# Mutating a nanobody against a Treponema oxidase family protein

The target was a pyridoxamine 5'-phosphate oxidase family protein from Treponema.

Target sequence: MAWTQEKALTYAEEAQSAILVTVTEGGLPEVRHVGGYGIVTSEKGAIFYLNTGKDSAKVAQIARNPSVSLIFQHGHQDGLKNVTLYGKARLAAEEERPEAEAAIHKRRPQAVFDDTKVIVKVQVEKIKVLDFSEEVKVQEIKL

Starting nanobody: EVQLVESGGGLVQAGGSLRLSCVASGITLGSNQLAWYRQPPGNERDWVATIFKKLTYYADSVKGRFTVSRDNAKNTLYLQMNSLEPEDTATYYCWDGYNEIWGQGTLVTVSS

The target site had two main parts: a helical patch around Val59, Ala60 and Ala63, and a stretch running from Arg90 and Leu91 to the acidic Glu94, Glu95 and Glu96. Numbering is sequential along each chain, not by an antibody scheme.

None of these nanobodies was made or assayed; all structures and binding effects are predictions. Each trial mutated the working design, the best nanobody so far, and was judged against it.

1. The first trial put valine in place of Gln33, a CDR1 residue that hydrogen-bonded to the backbone of target Leu91. Computed binding went down sharply, and the nanobody could not be placed reliably on the target. Valine lacks a polar group and was probably too short to reach Leu91.

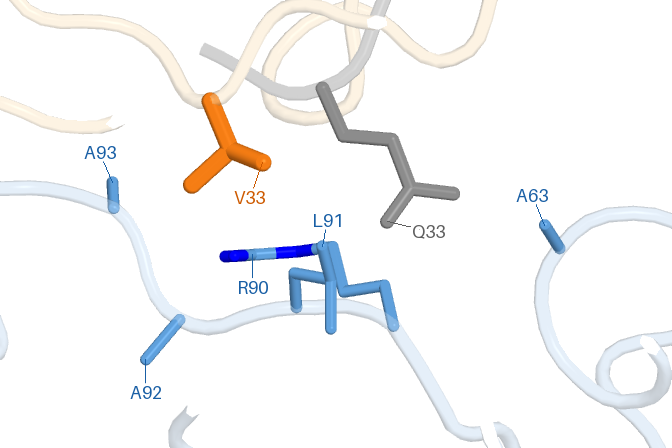
Valine (orange) in place of Gln33 (gray), with target Arg90, Leu91 and Ala92 (blue). Dashes in these pictures mark polar contacts in a single prediction; the discussion ignores those that don't recur across predictions.

2. Glutamate went in place of Thr50 in CDR2, which rested against target Ala63. The predicted effect was strongly negative, with no trustworthy binding position. A larger, charged side chain probably fitted poorly against alanine's methyl group.

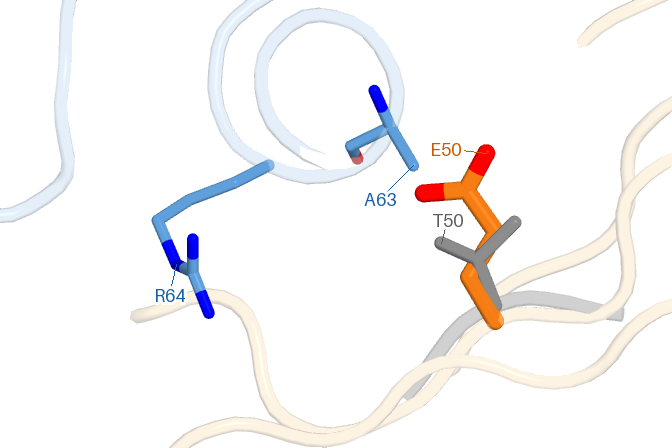
Glutamate in place of Thr50, overlaid on the earlier pose, with target Ala63 and Arg64.

3. Glutamate was next tried in place of Phe52, whose CDR2 ring lay against target Leu91, Ala92 and Val118. This was predicted to be very harmful. No convincing complex emerged, likely because this nonpolar patch could not repay the cost of stripping water from a charge.

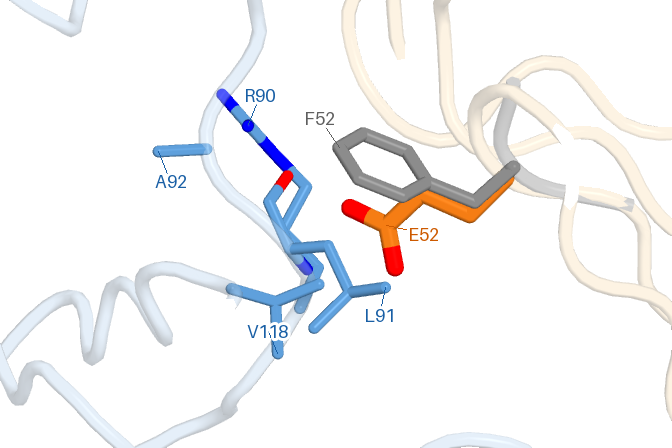
Glutamate in place of Phe52, overlaid on the earlier pose, with target Leu91, Ala92 and Val118.

4. This trial put tyrosine in place of Gln33, the partner of target Leu91, and arginine in place of Asn99, a CDR3 residue without lasting contact. Computed binding went up, and both mutations entered the working design. Tyr33 lay against target Arg90 and Leu91, while Arg99 found no stable partner. The nanobody's Tyr98 gained hydrogen bonds to the target backbone at Leu91 and Ala92, although its Phe52 lost target Ala92 and its Tyr57 lost target Ala63. The broad new ring plausibly helped, but neither mutation was tried alone.

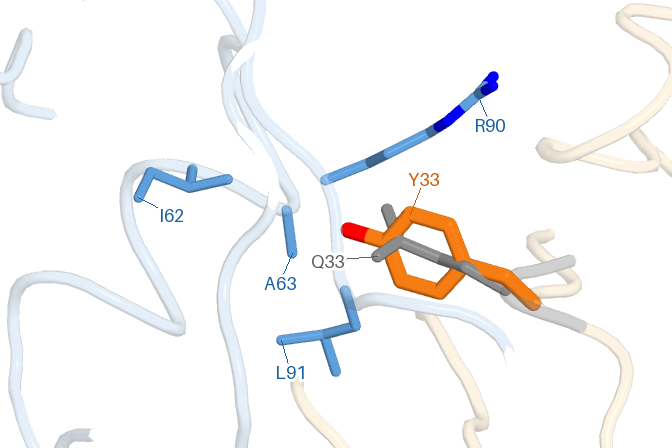
Tyrosine in place of Gln33, with target Arg90 and Leu91.

5. Arginine went in place of Tyr33, which touched target Arg90 and Leu91, and serine in place of Thr50, which touched target Ala63. The pair had a large negative predicted effect and left the binding position uncertain. Target Arg90 may have repelled the new arginine, or threonine's methyl group may have been missed.

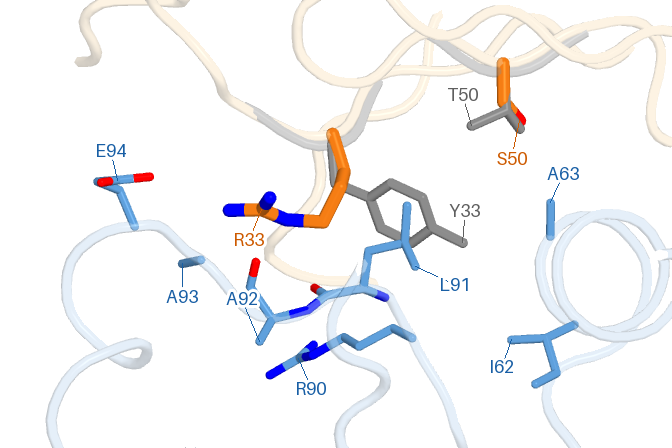
Arginine in place of Tyr33 and serine in place of Thr50, overlaid on the earlier pose, with target Ala63, Arg90 and Leu91.

6. Arginine in place of Ser31, which had no regular contact, was paired with isoleucine in place of Tyr57. That CDR2 tyrosine hydrogen-bonded to the backbone of target Lys54 and covered target Val59 and Ala60. Computed binding fell steeply. Ile57 kept only Ala60, and the nanobody's Thr50 lost target Ala63, though its Asp46 gained a salt bridge to target Arg64. Isoleucine, branched close to the backbone, may have lacked the reach to cover the helix.

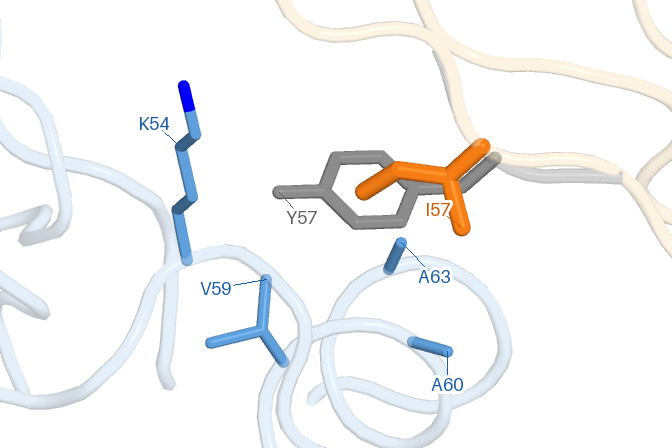
Isoleucine in place of Tyr57, with target Lys54, Val59 and Ala60.

7. The mutations were asparagine in place of Tyr33, which met target Arg90 and Leu91, and histidine in place of Leu55, which leaned on target Lys54. Together they were predicted to be very harmful. With no dependable complex to inspect, the cause was unclear, though asparagine, like valine, may have been too short.

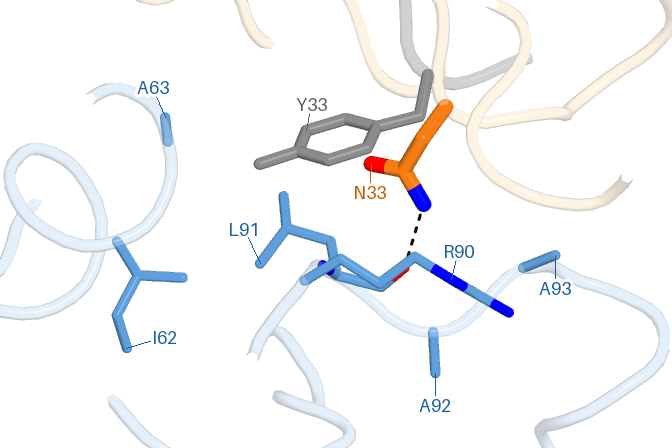
Asparagine in place of Tyr33, with target Arg90 and Leu91.

8. Three mutations came together: arginine in place of Ser31, glutamate in place of Tyr33 and proline in place of Gly97 in CDR3. Ser31 had no stable partner, Tyr33 touched target Arg90 and Leu91, and Gly97 only grazed that arginine. Computed binding went up sharply, and the working design took all three.

   Glu33 lay against target Leu91 and hydrogen-bonded to its backbone, Pro97 pressed on target Arg90, and Arg31 made no lasting contact. The nanobody's Tyr98 lost its hydrogen bonds to the target backbone, but its Asn32 now touched target Ala93 and hydrogen-bonded to target Glu95 and the backbone of Glu94. Glutamate may have anchored CDR1 while proline stiffened CDR3, though their contributions could not be separated.

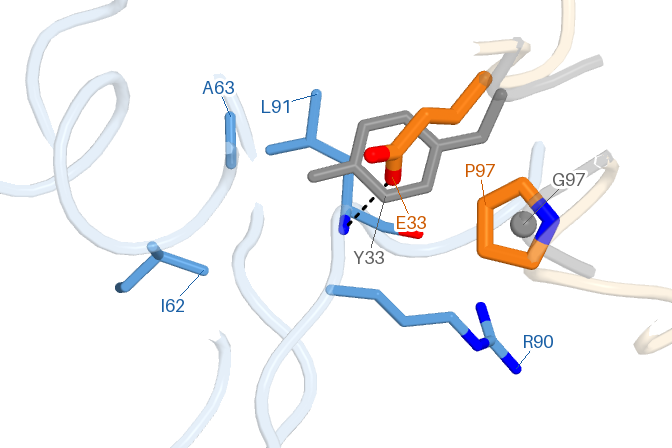
Glutamate in place of Tyr33 and proline in place of Gly97, with target Arg90 and Leu91.

9. Isoleucine went in place of Asn32, which engaged target Ala93, Glu94 and Glu95, and tryptophan in place of Leu55, beside target Lys54. The predicted effect was strongly negative, and no reliable arrangement was found. Isoleucine cannot form side-chain hydrogen bonds, and tryptophan may have been too bulky; either could have been responsible.

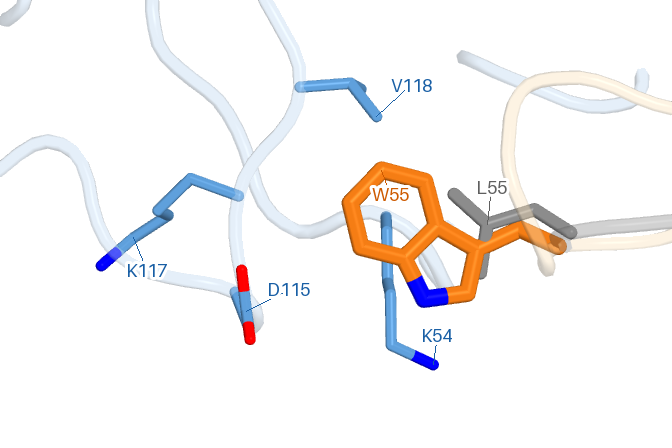
Tryptophan in place of Leu55, with target Lys54 and Val118.

10. This trial put valine in place of Phe52, lysine in place of Tyr57 and tryptophan in place of Tyr98. On the target, the first ring had touched Leu91 and Val118; the second Lys54, Val59 and Ala60; and the third Arg90, Ala93, Glu95 and Glu96. Computed binding dropped a long way, leaving no credible complex. Reshaping three aromatic contacts at once probably disturbed too much packing.

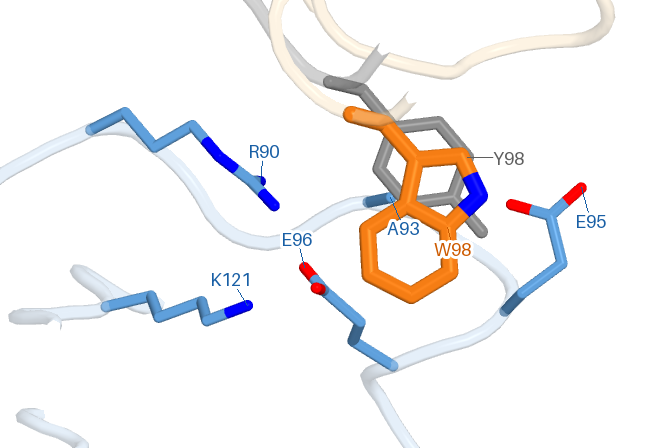
Tryptophan in place of Tyr98, with target Arg90, Ala93, Glu95 and Glu96.

11. Threonine was tried alone in place of Asn32, the hydrogen-bond partner of target Glu94 and Glu95. The mutation was predicted to be very harmful. Thr32 lost those bonds and merely brushed target Ala93 and Glu95. Polarity alone seemed insufficient: asparagine's amide reaches farther than threonine's hydroxyl and presents separate donor and acceptor atoms.

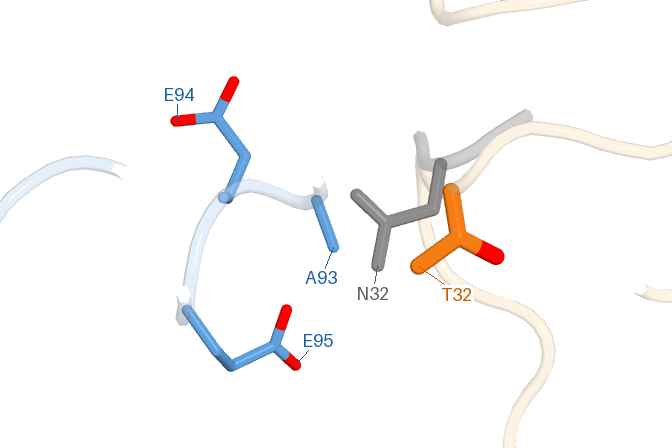
Threonine in place of Asn32, with target Ala93, Glu94 and Glu95.

12. Methionine went in place of Tyr57, which bonded to the backbone of target Lys54 and covered target Val59 and Ala60. The predicted effect was positive, and Met57 joined the working design. It gave up the hydrogen bond but reached target Ala63 as well as Val59 and Ala60, while the nanobody's Leu55 eased away from target Lys54. A long, flexible, nonpolar chain apparently followed the helix well enough to outweigh these losses.

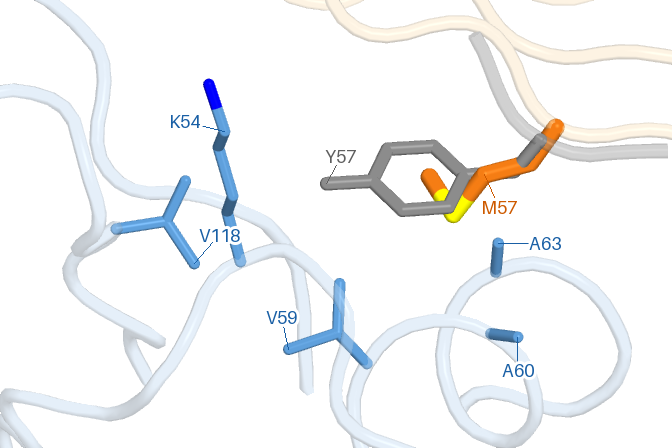
Methionine in place of Tyr57, with target Val59, Ala60 and Ala63.

13. Valine in place of Phe52 was combined with histidine in place of Lys53 and leucine in place of Tyr98. Phe52 covered target Leu91 and Val118, Lys53 formed a salt bridge with target Glu94, and Tyr98 spanned target Arg90, Ala93, Glu95 and Glu96. Computed binding went far down, and the complex was too uncertain to interpret. Losing two rings and a positive charge could all have contributed.

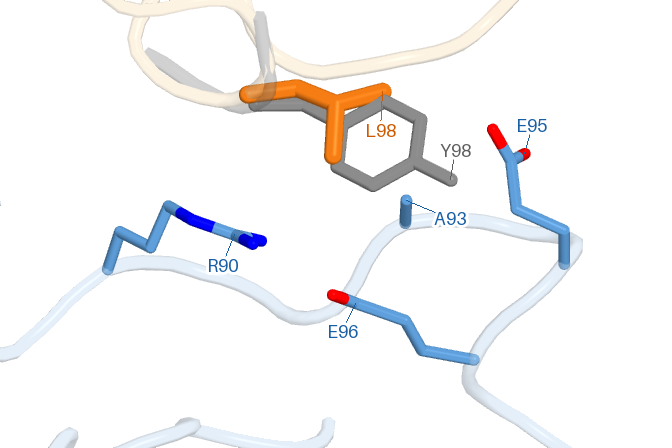
Leucine in place of Tyr98, with target Arg90, Ala93, Glu95 and Glu96.

14. Glutamate went in place of Asn32 and isoleucine in place of Tyr98, both of which contacted target Ala93 and the acidic stretch after it. The predicted effect was large and negative. Glu32 kept the backbone bond to target Glu94 but lost target Glu95 and brought its charge near Glu94's. Ile98 held only target Arg90 and Ala93. Repulsion and reduced coverage were both plausible causes.

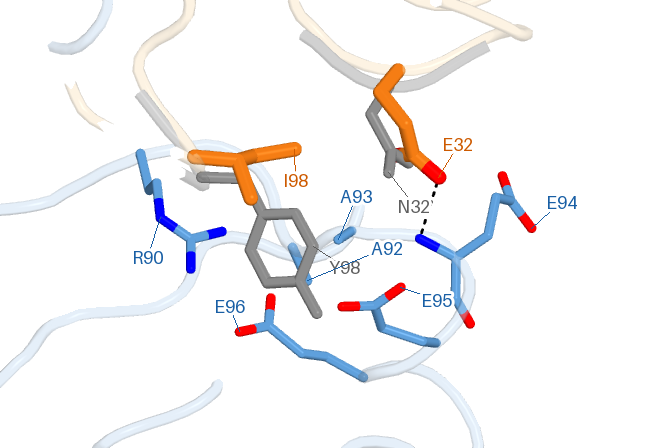
Glutamate in place of Asn32 and isoleucine in place of Tyr98, with target Arg90, Ala93, Glu94 and Glu95.

15. This trial put isoleucine in place of Asn32, phenylalanine in place of Leu55 and glycine in place of Tyr98. Asn32 and Tyr98 held the target's acidic stretch, whereas Leu55 only skimmed target Lys54, Asp55, Val59 and Val118. The set was predicted to be highly harmful. No well-defined complex remained, perhaps because both the amide and the tyrosine ring were gone.

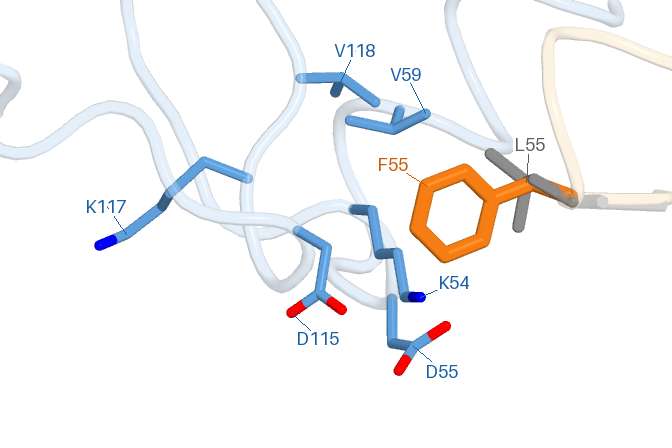
Phenylalanine in place of Leu55, overlaid on the earlier pose, with target Lys54, Asp55, Val59 and Val118.

The best design came from trial 12, with computed binding far above that of the start. It carried Arg31, Glu33, Met57, Pro97 and Arg99.

Final nanobody: EVQLVESGGGLVQAGGSLRLSCVASGITLGRNELAWYRQPPGNERDWVATIFKKLTMYADSVKGRFTVSRDNAKNTLYLQMNSLEPEDTATYYCWDPYREIWGQGTLVTVSS

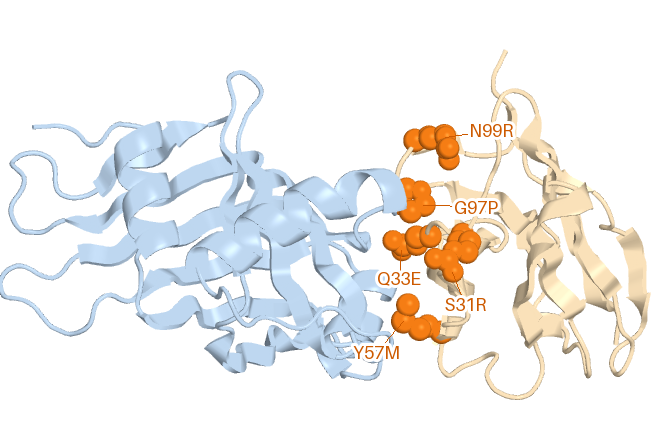
The final complex, with the target pale blue, the nanobody pale orange and the mutated side chains as orange spheres.

Along the target's stretch from Arg90 to Glu96, the predictions favored a nanobody with asparagine at 32 for hydrogen bonding and a side chain at 33 that reached target Leu91, best of all glutamate in a design with proline at 97. They also favored keeping Tyr98 across this stretch and Lys53 beside target Glu94, although those two were changed only in combinations. The nonpolar surfaces suited Phe52 against target Leu91 and Val118, and Met57 along the helix, where the unmutated framework Trp47 also lay. The nanobody's Arg31 and Arg99 had no evident interface role.

The predictions disfavored negative charge at nanobody positions 50 and 52, threonine at 32 and valine at 33. Less certainly, because other mutations accompanied them, they argued against glutamate or isoleucine at 32, asparagine or arginine at 33, isoleucine or lysine at 57, and rings at 55.